# Tuning a minibinder against a Knr4/Smi1-like protein

The surface this binder covered was a patch of loops, joined by short stretches of strand and helix, on a Knr4/Smi1-like domain-containing protein from Archangiaceae. It mixed aromatic and charged side chains with glycines and prolines. The binder, a helical miniprotein of 90 residues, faced it mainly with its third helix.

Target sequence: MSPIIKDSEPPVSKARIQEVEKLIGSELPEPYKRFLLKHNGGTPTPCEFLFRSKDKPPRPAILSWFLAIHDGPYENFLEHFKDFQGRIPGDTVAIARDPGGDLILLGLRGPLRGKIFFWTKKLEPLDGSPTPPELLHEVADDFDSFMNSLFDT

Starting binder: MSKELSEEEKEKLKEAIKEVIEEIKKPEEPTVEDIEKILEKLSKKYEELKPFSIIFQLKDILEILKSEAYHKKNVKIRISELEYLLELLE

All the structures and outcomes here were computed, and none was measured. Each mutant carried one replacement in the binder and was compared with the working design, the best sequence up to that point.

## 1. Lysine 66 to tyrosine

Predicted affinity after changing lysine 66 to tyrosine turned out much lower. The lysine, on helix 3, had rested against the target's Tyr74. A second ring might seem a natural partner, but the mutant had no reliable binding pose, perhaps because tyrosine is bulkier and less flexible.

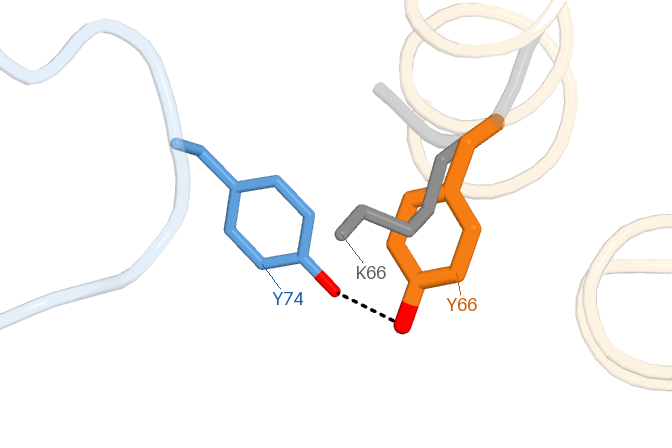
Lysine 66 to tyrosine beside the target's Tyr74, with the old side chain gray, the new one orange and target residues blue. Here and below, any dashes link polar atoms that lie close in one sampled model; a bond that most other predictions lack is treated as absent in the text.

## 2. Lysine 66 to arginine

Carrying arginine in place of lysine 66, the binder was predicted to be weaker than the working design. The setback was smaller than with tyrosine, but the pose was again uncertain. Arginine preserves the positive charge, so lysine's slimmer shape may have mattered beside the target's Tyr74.

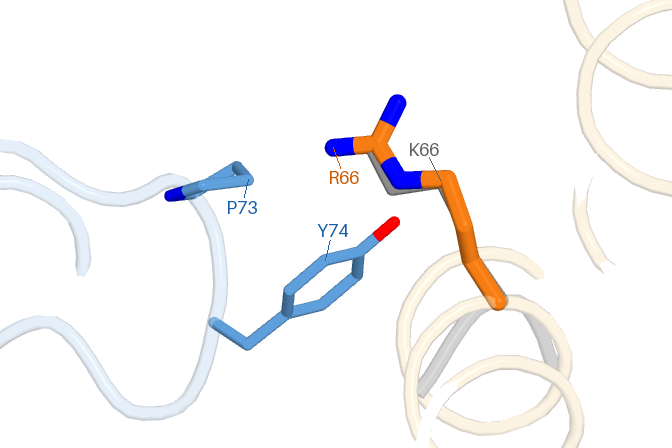
Lysine 66 to arginine, with the target's Pro73 and Tyr74.

## 3. Tyrosine 70 to leucine

With tyrosine 70 changed to leucine, the modelled binder proved far inferior. Tyr70 had lain against the target's Tyr74, one helical turn beyond Lys66. Leucine is hydrophobic but lacks a flat ring, and the mutant could not be placed on the target with confidence.

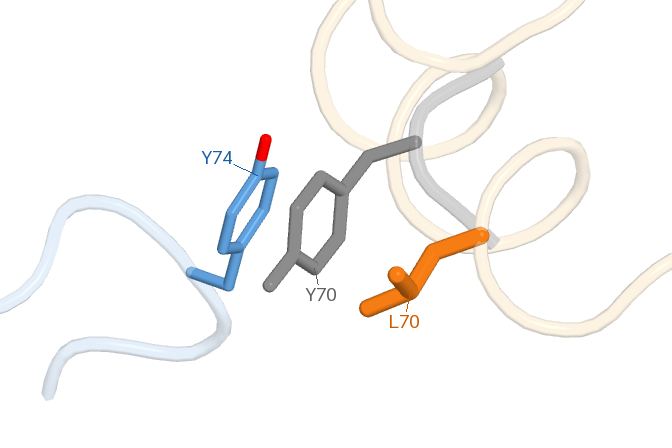
Tyrosine 70 to leucine, next to the target's Tyr74.

## 4. Glutamine 57 to phenylalanine

Changing glutamine 57 to phenylalanine severely compromised predicted binding. This helix 3 glutamine had leaned on the target's Lys121, and no dependable pose emerged without it. A bulky ring that cannot form ordinary hydrogen bonds may be ill suited to such charged surroundings.

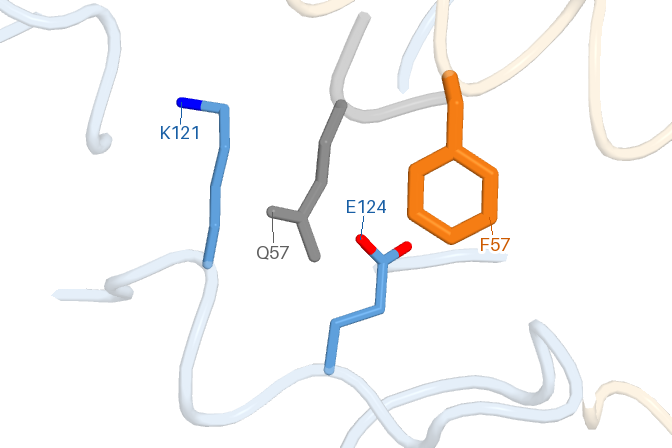
Glutamine 57 to phenylalanine, laid onto the earlier pose near the target's Lys121 and Glu124.

## 5. Tyrosine 70 to tryptophan

Tyrosine 70 to tryptophan produced much looser computed binding than the working design. The side chain facing the target's Tyr74 stayed aromatic, yet the pose became unreliable. Together with the leucine mutant, this suggested a need for tyrosine's particular size and shape.

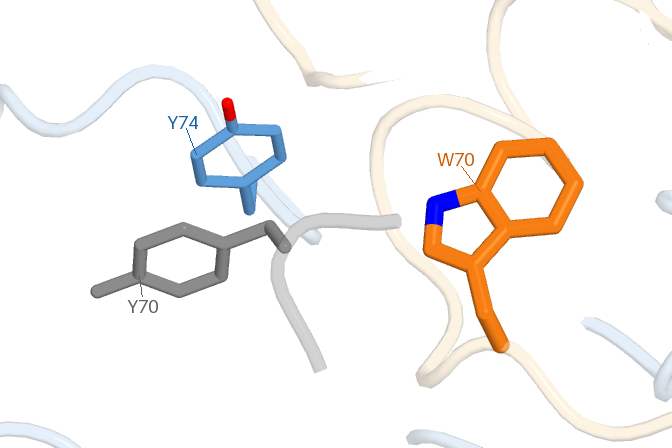
Tyrosine 70 to tryptophan, overlaid on the earlier pose with the target's Tyr74.

## 6. Serine 53 to alanine

With serine 53 changed to alanine, predicted binding was greatly enhanced. Like the serine, this helix 3 alanine nestled against the target's Glu124 and Leu126 and formed a backbone-to-backbone hydrogen bond with Leu126. Nearby, the binder's Gln57 gained a hydrogen bond to Glu124.

Alanine favors helices and has no hydroxyl to satisfy when buried, so it may have seated this part of the helix better. The mutant became the working design.

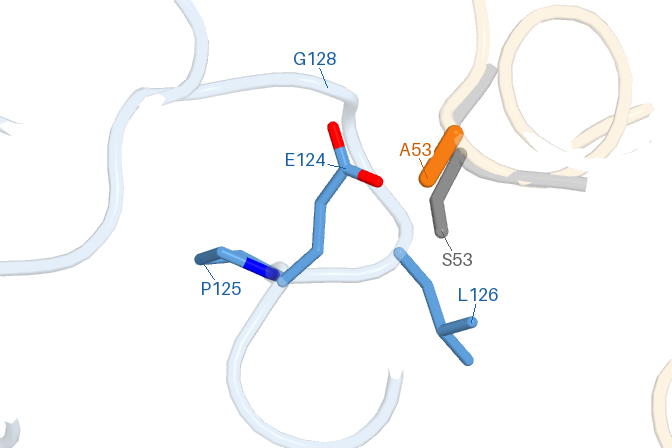
Serine 53 to alanine, among the target's Glu124, Pro125, Leu126 and Gly128.

## 7. Valine 32 to tryptophan

Computed affinity fell sharply when valine 32 became tryptophan. From helix 2, the valine had only grazed the target's Tyr74, and the mutant gave no trustworthy pose. The large ring may have crowded a spot already occupied by the binder's Lys66 and Tyr70.

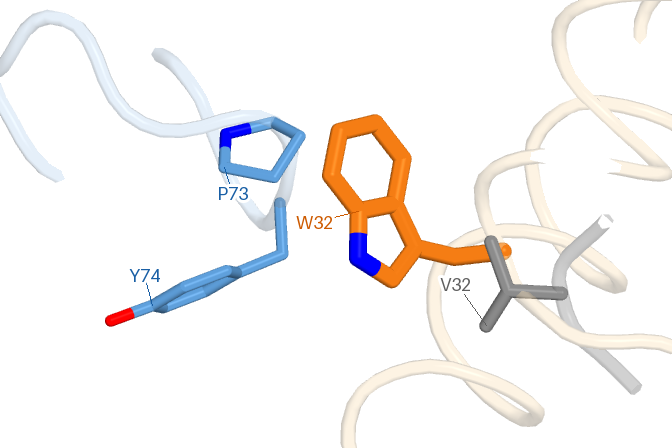
Valine 32 to tryptophan, near the target's Pro73 and Tyr74.

## 8. Isoleucine 64 to proline

Carrying proline in place of isoleucine 64, the binder was expected to be far weaker. The isoleucine had covered the target's Arg97, Gly100 and Gly101, where the glycines leave room for a nonpolar side chain. Proline lacks the amide hydrogen a helix needs, so it probably distorted helix 3 as well as sacrificing that packing. No convincing pose remained.

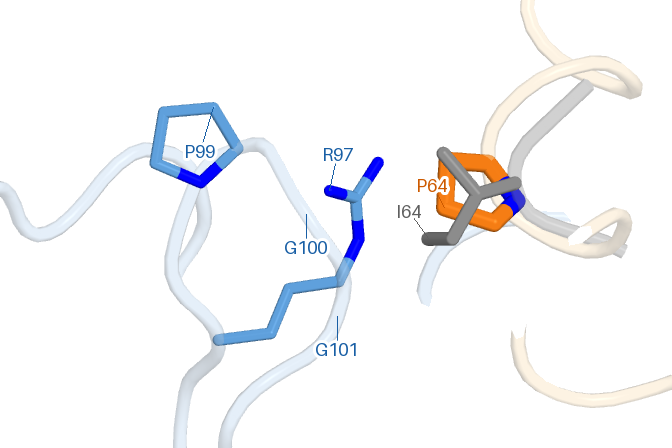
Isoleucine 64 to proline, laid onto the earlier pose with the target's Arg97, Pro99, Gly100 and Gly101.

## 9. Phenylalanine 56 to threonine

With phenylalanine 56 changed to threonine, the binder proved much poorer in the prediction. The helix 3 ring had pressed against the target's Arg87, whereas threonine merely brushed Arg87 and Glu124. Aromatic faces pair well with arginine, and threonine was probably too short to substitute. A hydrogen bond gained between the binder's Arg78 and the backbone of the target's Pro99 did not compensate.

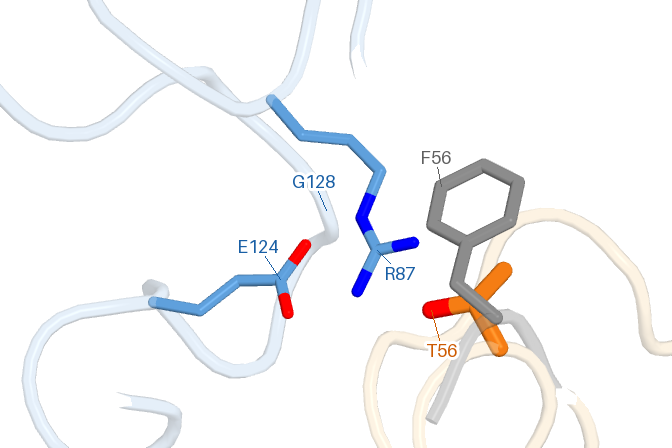
Phenylalanine 56 to threonine, with the target's Arg87, Glu124 and Gly128.

## 10. Glutamate 68 to aspartate

Changing glutamate 68 to aspartate improved modelled binding. The glutamate, on helix 3, had only skimmed the target's Pro99, and the shorter aspartate made no consistent contact with the target. The binder's Arg78, however, gained the hydrogen bond to Pro99's backbone. Any benefit was probably indirect, perhaps from giving that arginine room. This mutant became the working design.

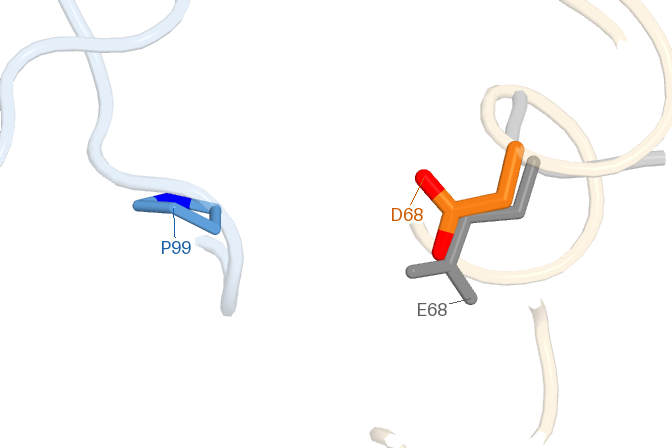
Glutamate 68 to aspartate, beside the target's Pro99.

## 11. Histidine 71 to arginine

Histidine 71 to arginine produced far looser predicted binding. This helix 3 histidine had both rested on the target's Trp65 and hydrogen-bonded to its Glu75. Arginine could in principle pair with the glutamate, but the mutant found no dependable pose. A compact ring may have been needed to serve both partners.

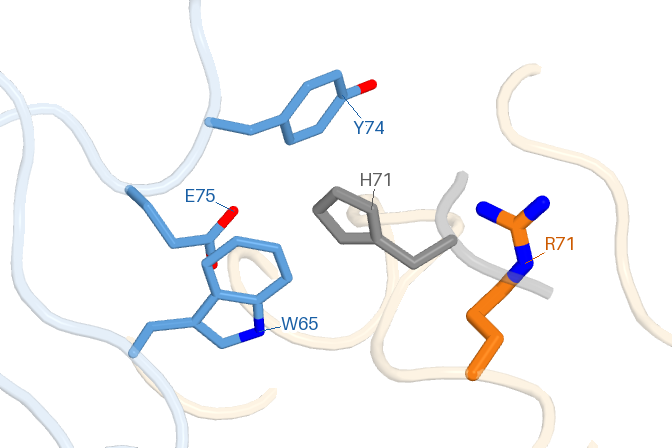
Histidine 71 to arginine, overlaid on the earlier pose with the target's Trp65, Tyr74 and Glu75.

## 12. Tyrosine 70 to lysine

With tyrosine 70 changed to lysine, expected binding was greatly reduced. The lysine still lay against the target's Tyr74, but the binder's neighboring His71 lost its hydrogen bond to the target's Glu75. A new salt bridge from the binder's Lys3 to the target's Asp127 did not make up the difference.

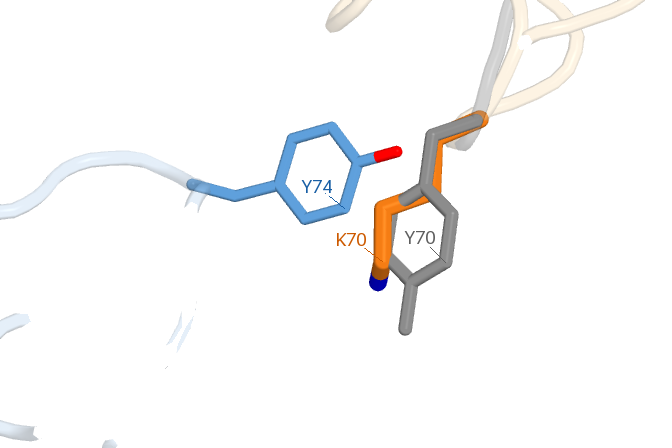
Tyrosine 70 to lysine, against the target's Tyr74.

## 13. Tyrosine 70 to arginine

Predicted affinity after changing tyrosine 70 to arginine turned out far lower. As with lysine, contact with the target's Tyr74 survived while the bond from the binder's His71 to the target's Glu75 disappeared. Touching Tyr74 was apparently not enough: tyrosine's exact fit may also have held this end of the helix in position.

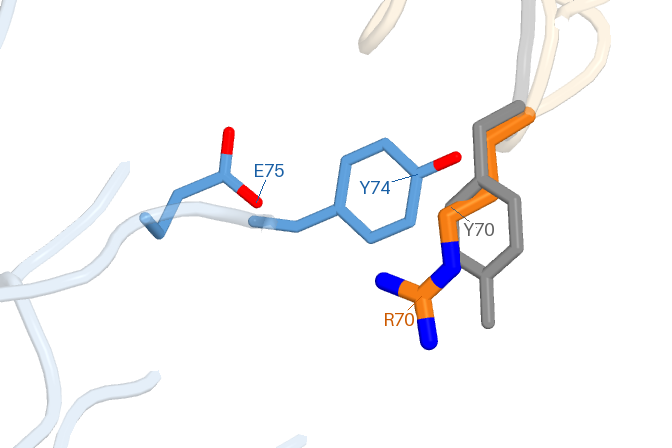
Tyrosine 70 to arginine, with the target's Tyr74 and Glu75.

## 14. Glutamate 81 to leucine

Carrying leucine in place of glutamate 81, the binder was predicted to be stronger than the working design. The helix 4 glutamate had hardly reached the target's Gly100, whereas leucine settled against it. A nonpolar side chain can cover a glycine without the cost of burying a charge, which may explain the gain. The binder's Arg78 lost its hydrogen bond to the target's Pro99, so that bond was a poor guide to the outcome. The replacement was carried forward.

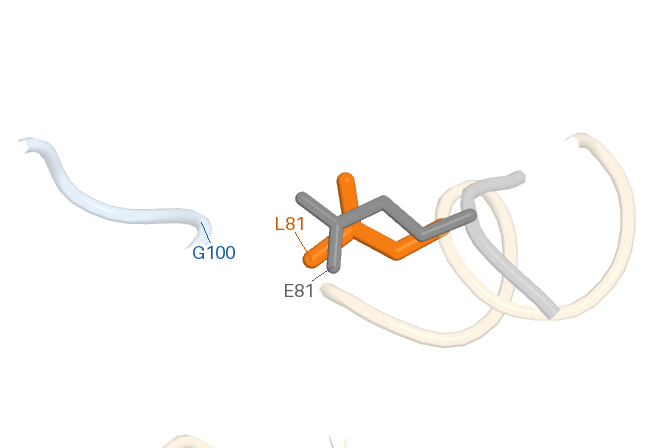
Glutamate 81 to leucine, beside the target's Gly100.

## 15. Arginine 78 to alanine

With arginine 78 changed to alanine, the modelled binder proved far inferior. Even without its hydrogen bond, this helix 4 arginine had packed against the target's Pro99, and trimming it left the pose in doubt. Its long side chain probably mattered as a packing surface.

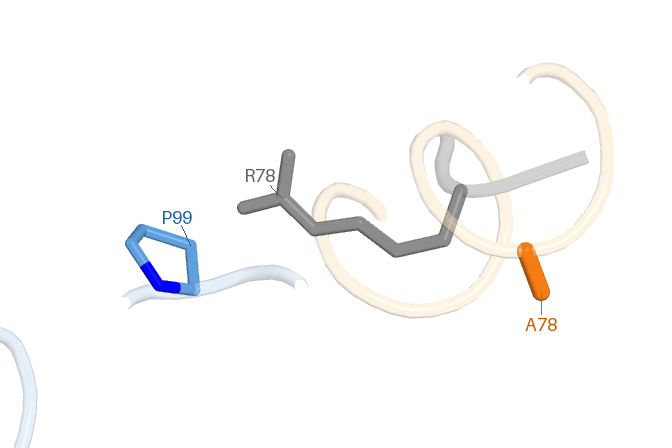
Arginine 78 to alanine, laid onto the earlier pose with the target's Pro99.

## 16. Phenylalanine 56 to tryptophan

Changing phenylalanine 56 to tryptophan badly compromised computed binding. Phenylalanine had rested on the target's Arg87, but the mutant shifted to a different pose in which tryptophan made no lasting target contact. With threonine seemingly too small and tryptophan too large, the site appeared to be selective for size.

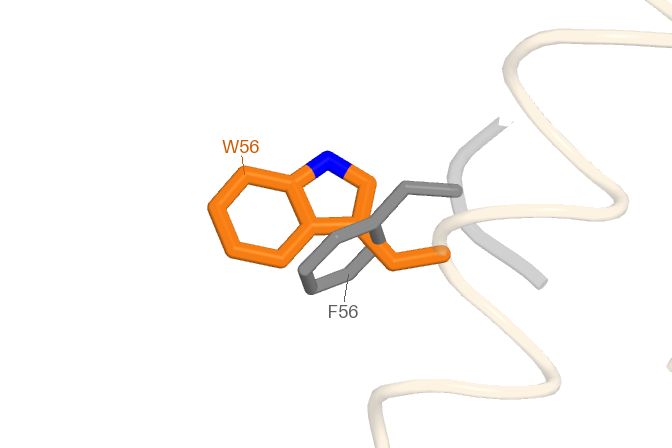
Phenylalanine 56 to tryptophan, with the old binder laid onto the new pose and no target residue close enough to draw.

## The final design

The best design was mutant 14, which combined serine 53 to alanine, glutamate 68 to aspartate and glutamate 81 to leucine. It was predicted to bind far better than the starting binder, with a confidently modelled interface.

Final binder: MSKELSEEEKEKLKEAIKEVIEEIKKPEEPTVEDIEKILEKLSKKYEELKPFAIIFQLKDILEILKSDAYHKKNVKIRISLLEYLLELLE

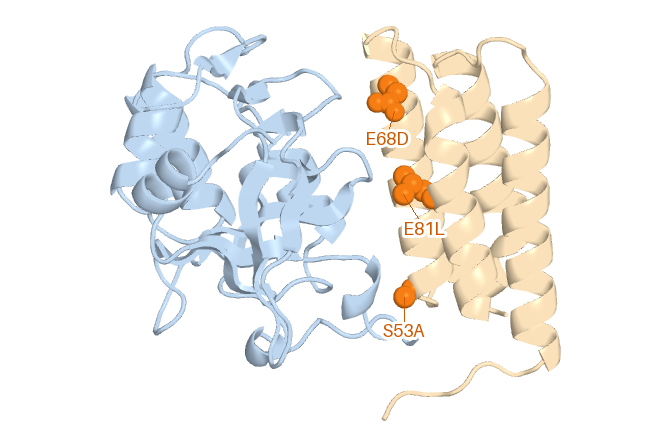
The whole final complex, with the target pale blue, the binder pale orange and the side chains that differ from the start as orange spheres.

## What this target wants

The predictions favored a closely fitted helix 3. At one end, that meant a small alanine at binder position 53 against the target's Glu124 and Leu126, phenylalanine at 56 on Arg87, and a polar glutamine at 57 bonding to Glu124 and the backbone of Lys121. At the other, it meant lysine at 66 and tyrosine at 70 against the target's Tyr74, with histidine at 71 spanning Trp65 and Glu75. Between them, the binder's Asp60 formed a salt bridge with the target's Arg87, and its Ser67 hydrogen-bonded to Glu75 and Arg97, although neither position was varied.

Around the target's Pro99 and Gly100, the models favored packing from the binder's Ile64, Arg78 and Leu81, with the shorter aspartate at position 68.

They disfavored bulkier rings at binder positions 32, 56, 57, 66 and 70, proline in the middle of helix 3, and trimming Phe56 or Arg78. Even similar side chains were poor substitutes for Lys66 and Tyr70. The predicted gains came from a subtle change at a snug contact and from replacing glutamates that had scarcely touched the target.